The starting design was a 65-residue minibinder that sat against its target, 5-formyltetrahydrofolate cyclo-ligase from Staphylococcaceae, using two helices and the loop between them. None of these binders was made or assayed, so every structure and binding effect is a prediction.

Target sequence: MSKKESRKQMIERLSNLDEEYKQQQENVLKSELLDYIKGNDFKSVGIVLSMPHEMDTDKIILSLLDDGIEVYNPVCDYEEKVMHFYPFTTMDEVKKDEKGIRIPPVTTPYNDFDLVVVPGLVFDEEGYRIGYGGGYYDKFLKDFQGHKVSVIFEEQFGEVEKESHDIPVDFIITPERKLNAKAGR

Starting binder sequence: MVTISRSEAEELVDMLLDEPLDNEGLGEAIRLAVAFFRAMKKNEGEDSFEVPEDDLEESKRILGL

The two are predicted to dock like this:
Amino acid sequence: MSKKESRKQMIERLSNLDEEYKQQQENVLKSELLDYIKGNDFKSVGIVLSMPHEMDTDKIILSLLDDGIEVYNPVCDYEEKVMHFYPFTTMDEVKKDEKGIRIPPVTTPYNDFDLVVVPGLVFDEEGYRIGYGGGYYDKFLKDFQGHKVSVIFEEQFGEVEKESHDIPVDFIITPERKLNAKAGR
Amino acid sequence: MVTISRSEAEELVDMLLDEPLDNEGLGEAIRLAVAFFRAMKKNEGEDSFEVPEDDLEESKRILGL
């Protein structure tokens, strides 16, 4: 099955989840991610400003700031085809880029935070993923030295065709389990 | 609201999800694909169904149709 078809099938599957079930699962995921971050004493986190169809990250971001944890959001440079992270301070300063993606003010980039939360559509148990395309996270993760975690629904597990330049995540959190994907490789 | 065939909705979703990330309006492409998937599920078994006219127009704009 092609990556295109896998993305389509997963977006369809996630779109068709029962709304009450999905919200309950998202609440668990948010709680488990926050506990993971605090339990590992991470002080700085890279995490997306979610799109409307993604797991909502706004409350997670605000909770991290309340705990004194630094938050950085990704901004894509579509001309250079690279991604850099920039500090988040307040929702009032958030705006949309040319593709409708929410971003913080583009000030001074900082990529050397402790943990990145890596988005994706399909994951295998070894931490490989099919993303939304473009390869921005694979390029970023090539040089990233911190911890890599993903927060997903169990329904997002599937087959991932591995390529030589793909960078897997180390840890996967679902509502049912915390999976050490690195250990399984 | 406008009427769209199931096959046209499936084709639009295929094209929307085939767009590379460096295409303008990628966030809207995924939102629109989700909206069409939900419409297809809501109207399961029907060969055509209604969708918001704005969603169809935006899909065509993103795809250059």
């Amino acid at each position: 099955m092609s990556k295109k078809e896998s993305r389509k099938q997963m977006i369809e599957r996630l779109s068709n989840l029962d709304e009450e079930y999905k919200q309950q699962q998202e609440n668990v995921l948010k709680s488990e991610l926050l506990d993971y971050i605090k339990g590992n004493d991470f002080k700085s986190v890279g995490i997306v400003l979610s799109m409307p169809h993604e797991m909502d990250t706004d409350k997670i971001i605000l909770s991290l700031l309340d705990d004194g944890i630094e938050v950085y959001n990704p901004v894509c440079d579509y001309e250079e085809k690279v991604m850099h992270f920039y500090p988040f301070t307040t929702m009032d300063e958030v705006k949309k880029d040319e593709k409708g993606i929410r971003i913080p003010p583009v000030t001074t980039p900082y990529n050397d935070f402790d943990l990145v939360v890596v988005p994706g559509l399909v994951f295998d148990e070894e931490g490989y993923r099919i993303g939304y395309g473009g390869g921005y996270y694979d390029k970023f993760l090539k040089d990233f030295q911190g911890h890599k975690v993903s927060v997903i629904f169990e329904e997002q597990f599937g087959e991932v065709e591995k390529e030589s330049h793909d960078i897997p995540v180390d840890f996967i959190i679902t509502p049912e389990r915390k999976l050490n994907a690195k250990a399984g490789r | 609201m406008v009427t769209i065939s199931r096959s046209e909705a499936e084709e639009l979703v295929d094209m929307l999800l085939d767009e590379p990330l460096d295409n303008e309006g990628l966030g809207e492409a995924i939102r629109l694909a989700v909206a069409f998937f939900r419409a297809m599920k809501k109207n399961e078994g029907e060969d055509s169904f209604e969708v918001p006219e704005d969603d169809l127009e935006e899909s065509k704009r993103i795809l250059g149709l």

On binder helix 1, D14 formed a salt bridge with target K8, L17 rested on target K8 and I11, and D18 lay against target K4. Around the loop, binder D22, N23 and G27 made backbone hydrogen bonds with target K99, which binder L26 also touched. On helix 2, I30 and V34 met target H53, with I30 also reaching target M51 and Y132. Farther along, binder F37 covered target K8, I11 and E12, while binder R38 and K41 met target S15 and N16, respectively.

Each variant was compared with the reference, meaning the best design up to that point.

## Variant 1: N23->D, E24->Y, K41->Q

Together, N23->D, E24->Y and K41->Q were expected to reduce affinity. In the reference, binder N23 had a backbone hydrogen bond with target K99, binder E24 grazed the same lysine, and binder K41 leaned on target N16. The variant could not be placed reliably, so no new contacts were available to explain the loss.

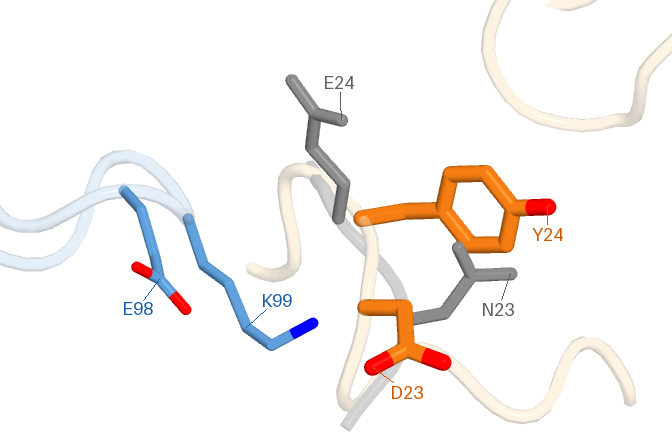
N23->D and E24->Y overlaid on the earlier pose near target E98 and K99, with old side chains gray, new ones orange and target residues blue. Each close-up shows one of several predicted models, with close polar atoms joined by dashes; some don't hold up in repeat predictions, and the text doesn't count them.

## Variant 2: R38->Y

Predicted affinity fell with R38->Y. This helix 2 arginine had lain against target S15 and hydrogen-bonded to its backbone, despite the like charge of target K22 nearby. With tyrosine, the binding arrangement became uncertain. A rigid, neutral ring may have suited this spot less than a flexible, positive side chain.

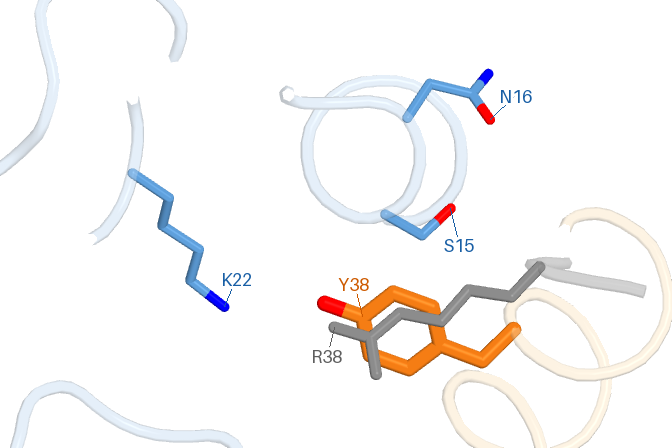
R38->Y beside target S15, N16 and K22.

## Variant 3: E10->R, D18->Y

The helix 1 replacements E10->R and D18->Y were predicted to boost binding. Binder E10 had no lasting partner, whereas R10 formed a salt bridge with target E12. Binder Y18 only brushed target K4, and binder F37 lost contact with target K8. Placing a positive charge opposite a glutamate seemed the likelier benefit, though neither replacement was tried alone. Both were carried into the new reference.

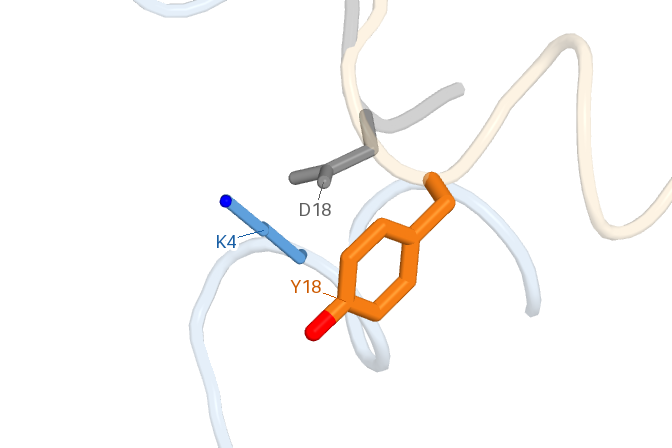
D18->Y beside target K4.

## Variant 4: L17->S, E28->R, R38->V

Combining L17->S, E28->R and R38->V was predicted to be very harmful. Binder L17 had covered target K8 and I11. On helix 2, E28 had paired with target K96 and bonded backbone to backbone with target K99, while binder R38 had hydrogen-bonded to the backbone of target S15 and P52. No dependable pose emerged. Lost nonpolar surface, a reversed charge and the loss of arginine's reach could each have contributed.

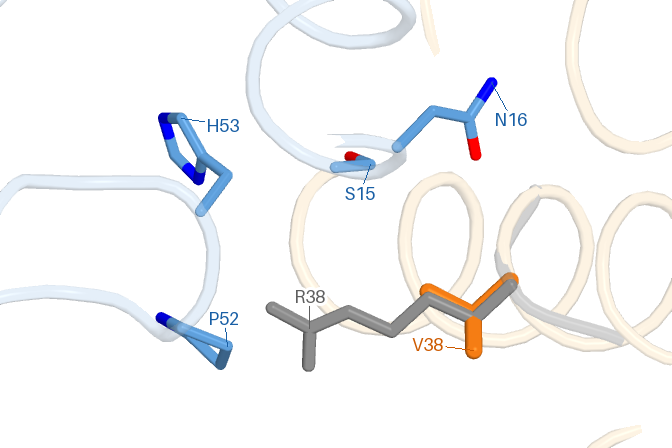
R38->V overlaid on the earlier pose near target S15, N16, P52 and H53.

## Variant 5: D14->N

D14->N was expected to reduce affinity sharply. The helix 1 aspartate had formed a salt bridge with target K8, and the variant had no well-defined placement. Asparagine is nearly the same size but neutral, which suggested that the negative charge itself mattered here.

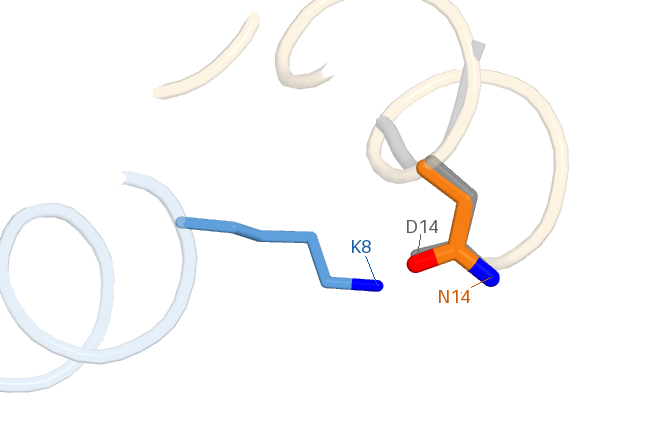
D14->N overlaid on the earlier pose beside target K8.

## Variant 6: P20->F

With P20->F, predicted affinity rose. Proline had made no consistent contact from this part of helix 1, but phenylalanine settled against target I11, M51 and Y132. Covering that largely nonpolar patch apparently outweighed losses elsewhere, including binder I30's contact with target M51 and binder E28's backbone bond with target K99. This variant became the reference.

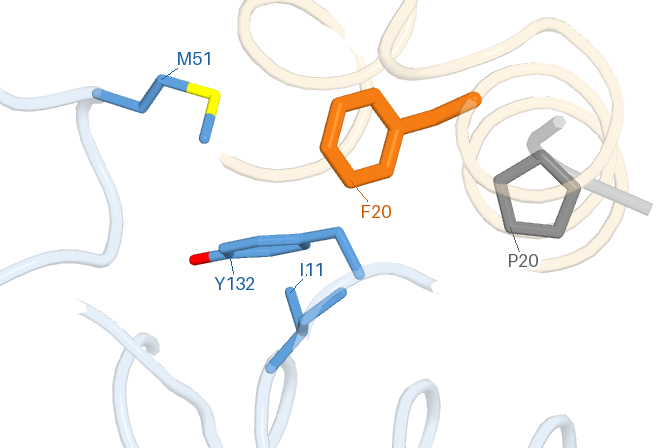
P20->F with target I11, M51 and Y132.

## Variant 7: E19->V

E19->V was predicted to be harmless but no help. Neither side chain at this helix 1 position kept contact with the target, which probably explained why removing a charge mattered so little. The reference was kept.

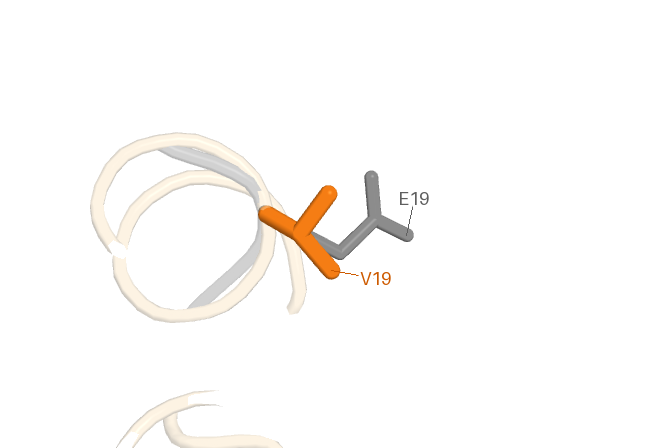
E19->V on the binder, with no target residue close enough to be drawn.

## Variant 8: L26->E, V34->A

Pairing L26->E with V34->A was predicted to diminish binding greatly. The binder's loop residue L26 had rested on target K99, and its helix 2 residue V34 on target P52. The variant's position could not be established. Both replacements removed nonpolar surface, but their effects were not separated.

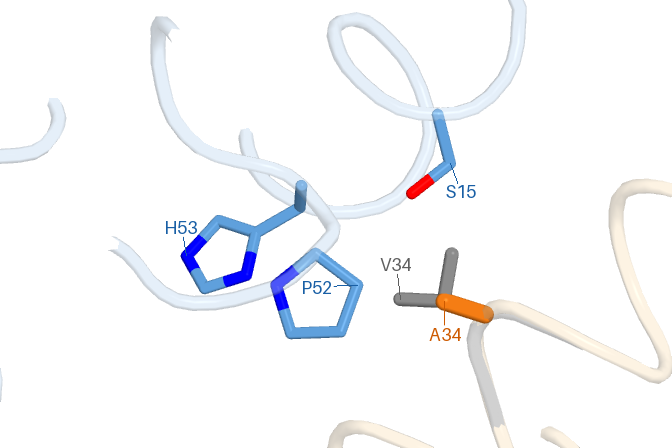
V34->A overlaid on the earlier pose near target S15, P52 and H53.

## Variant 9: R31->L

On helix 2, R31->L was predicted to be harmful. Leucine kept the contact with target P52 and removed a positive charge near target K96, which might have looked favorable. However, binder V34 lost its own contact with that proline, a possible source of the cost.

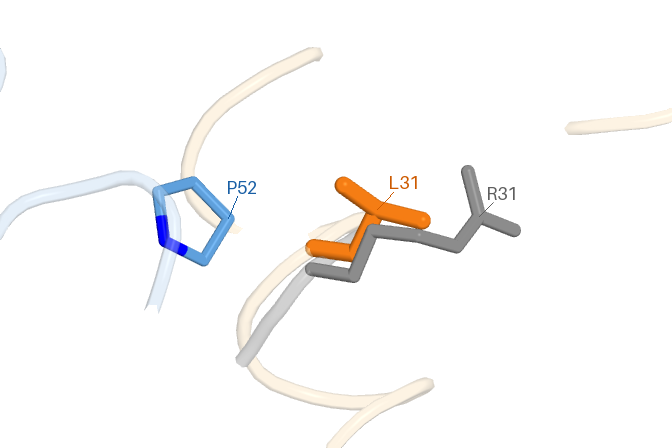
R31->L beside target P52.

## Variant 10: I30->L

I30->L lowered predicted affinity. Isoleucine on helix 2 had touched target I11 and H53, and leucine kept both while adding target M51. Binder R38 also gained a hydrogen bond to the backbone of target S15. Yet binder V34 again parted from target P52, hinting that this contact mattered more than the additions.

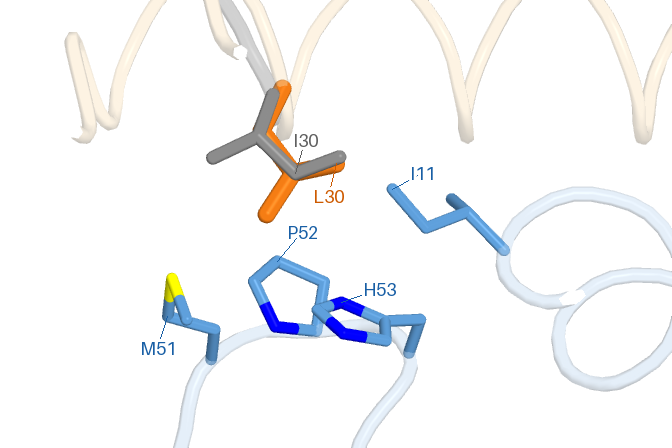
I30->L with target I11, M51, P52 and H53.

## Variant 11: L21->F, R38->L

Predicted affinity fell steeply when L21->F accompanied R38->L. Binder L21, on helix 1, had lain against target K4, R7 and K8, and binder R38 had hydrogen-bonded to the backbone of target P52. No trustworthy arrangement was found. Crowding by the ring or the loss of arginine's charged tip might have been responsible.

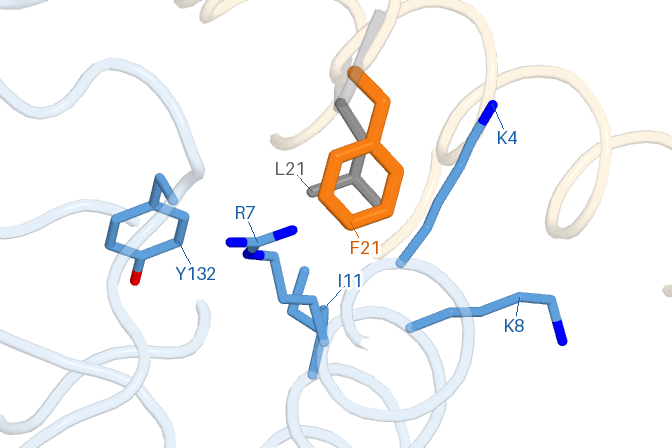
L21->F overlaid on the earlier pose near target K4, R7, K8, I11 and Y132.

## Variant 12: Y18->D, E19->V, E24->D

Y18->D, E19->V and E24->D together were expected to enhance affinity greatly. Binder Y18 had rested against target K4 and K8, whereas the restored aspartate formed salt bridges with both. In the binder loop, D24 kept glutamate's salt bridge with target K81, fitted against target Y78 and Y136, and hydrogen-bonded to the latter. Binder V34 and F37 also gained contacts with target H53 and I11, respectively.

Binder V19 had no regular partner and had made little difference alone, so the aspartates were the probable contributors, in unknown shares. All three replacements passed into the new reference.

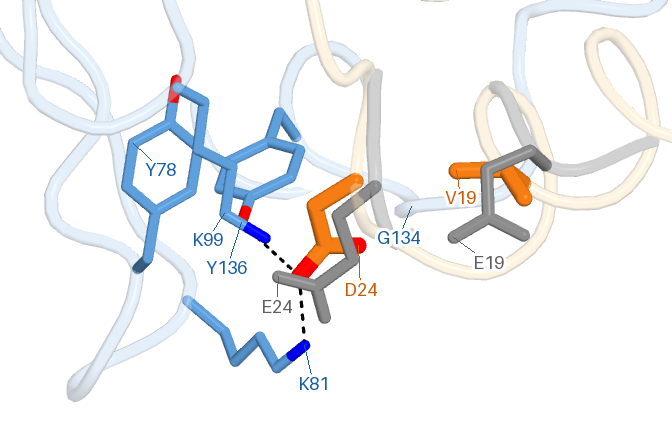
E24->D and E19->V, shown with target Y78, K81, K99, G134 and Y136.

## Variant 13: L21->F, D24->P, F37->L

The set L21->F, D24->P and F37->L was predicted to diminish binding. Binder L21 had touched target R7, and phenylalanine additionally reached target K8, I11, L121 and Y132. Binder P24 made a backbone hydrogen bond with target K99 but gave up target Y78, K81 and Y136, and binder L37 no longer reached target I11. Binder D14's salt bridge and binder N23's backbone bond also disappeared. The broader packing apparently could not repay these losses.

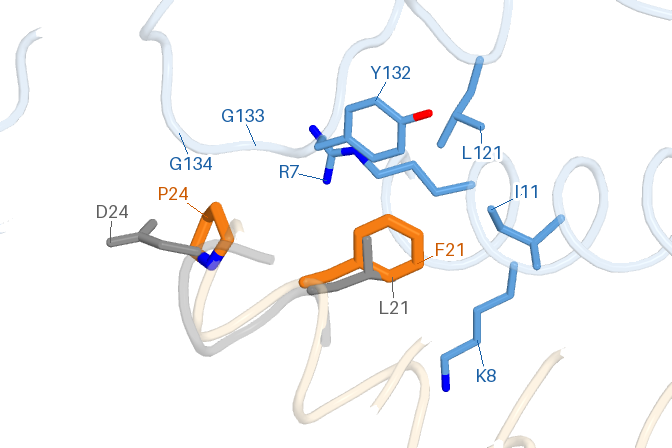
L21->F and D24->P, shown with target R7, K8, I11, L121 and Y132.

## Variant 14: R38->K

R38->K left predicted affinity about level. Arginine had hydrogen-bonded to the backbone of target P52 while lying near target K22. Lysine instead formed a salt bridge with the target's E19, and binder R31 lost contact with target P52. The trade seemed roughly even, suggesting that a long, positive side chain mattered more than any particular bond. The reference was unchanged.

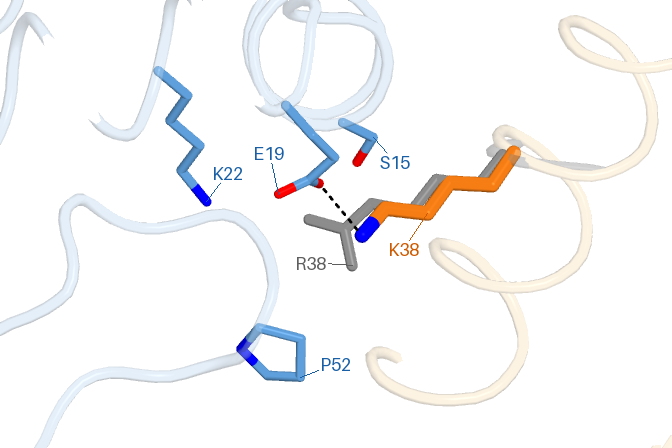
R38->K with target S15, E19, K22 and P52.

## Variant 15: D24->E, L26->E, I30->V

Taken together, D24->E, L26->E and I30->V were predicted to be roughly neutral. Binder E24 kept the bonds to target K81 and Y136 but no longer rested on the target's tyrosines. Binder E26 only skimmed target K99, and binder V30 lightly touched target I11, M51 and H53, while binder V34 gained target S15. The tolerance of L26->E here cast suspicion on V34->A in variant 8, although the backgrounds differed. None of these replacements was kept.

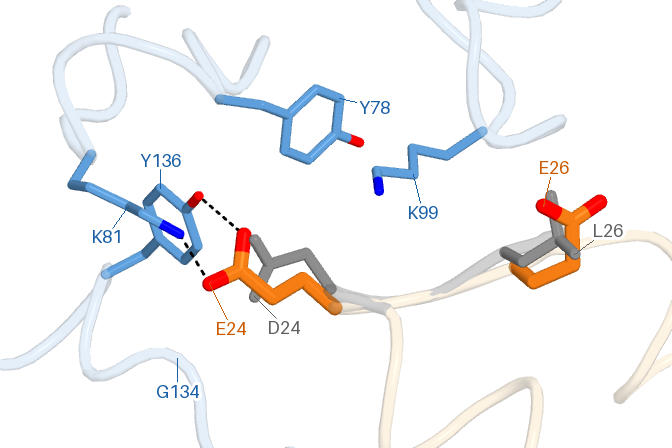
D24->E and L26->E, shown with target Y78, K81, K99, G134 and Y136.

## Variant 16: F20->Y

F20->Y was expected to reduce affinity. The binder's ring still met target I11 and Y132 but exchanged target M51 for H53. Tyrosine adds only a hydroxyl, and that polar group may have fitted poorly in a mostly nonpolar site.

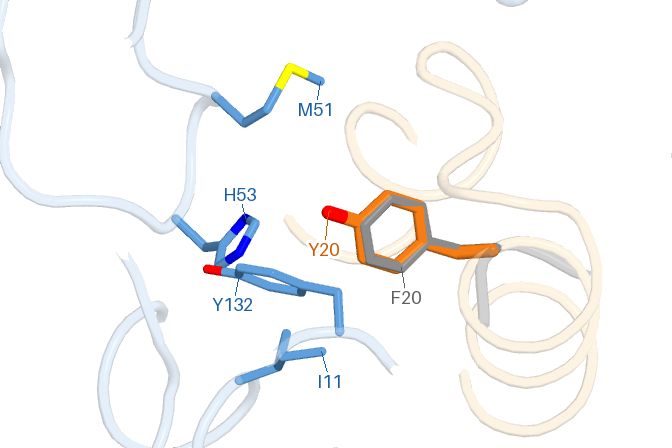
F20->Y with target I11, M51, H53 and Y132.

## Variant 17: N23->W, G27->L, R38->Y

With N23->W, G27->L and R38->Y, predicted affinity fell a long way. Binder N23 and G27 had made backbone hydrogen bonds with target K99. Instead, W23 lay on target K81, and L27 on target I101 and Y132. Binder Y38 kept a hydrogen bond to the backbone of target P52 and leaned on target S15 and P52.

The binder shifted, breaking the salt bridges from its D14 to target K8 and its D18 to target K4, and separating its F20 from target M51. The added bulk plausibly displaced it, though no single replacement could be blamed.

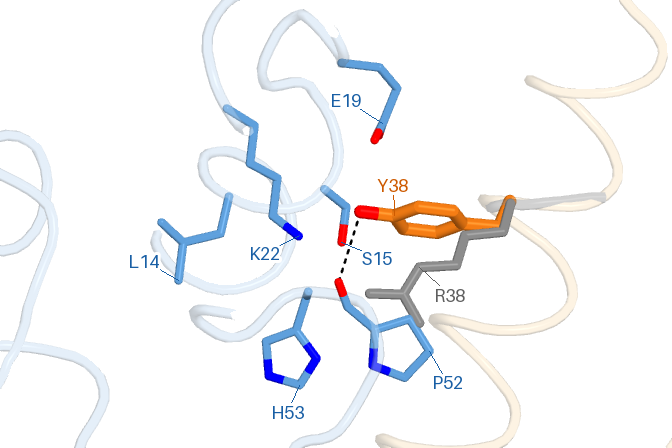
R38->Y near target S15, E19, K22, P52 and H53, with the old binder overlaid on the new pose.

## The resulting design and its lessons

Variant 12 was the best design overall, with a confidently modelled interface and predicted binding far better than at the start. It carried E10->R, E19->V, P20->F and E24->D, with position 18 back at its original aspartate.

Final binder sequence: MVTISRSEARELVDMLLDVFLDNDGLGEAIRLAVAFFRAMKKNEGEDSFEVPEDDLEESKRILGL

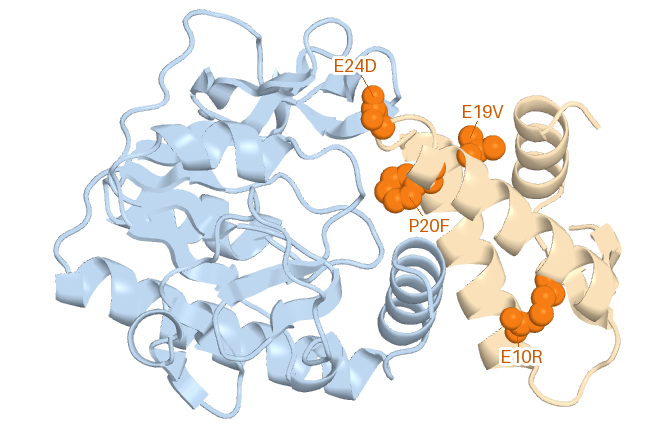
The whole final complex, with the target pale blue, the binder pale orange and side chains that differ from the start as orange spheres.

The predictions favored matched charges along binder helix 1: aspartates at 14 and 18 facing the target's K4 and K8 patch, and probably arginine at 10 facing target E12. The evidence was clearest for binder D14. Beside these, they favored phenylalanine at binder position 20 on target I11, M51 and Y132, with leucines retained at binder positions 17 and 21. Binder position 19 tolerated either glutamate or valine.

Around the binder loop, the favored arrangement had an acidic residue at 24 reaching target K81 and Y136, with binder N23 and G27 preserving backbone bonds to target K99. On helix 2, the predictions preferred I30 and R31 to leucine, apparently because they kept binder V34 against target P52, and accepted arginine or lysine at binder position 38.

The changes to avoid on the binder were neutralizing D14, adding a hydroxyl to F20 and, less certainly, shrinking V34, adding bulk at 23 and 27, or placing an uncharged side chain at 38. Extra contacts did not raise predicted affinity when they came at the expense of these salt bridges and close fits.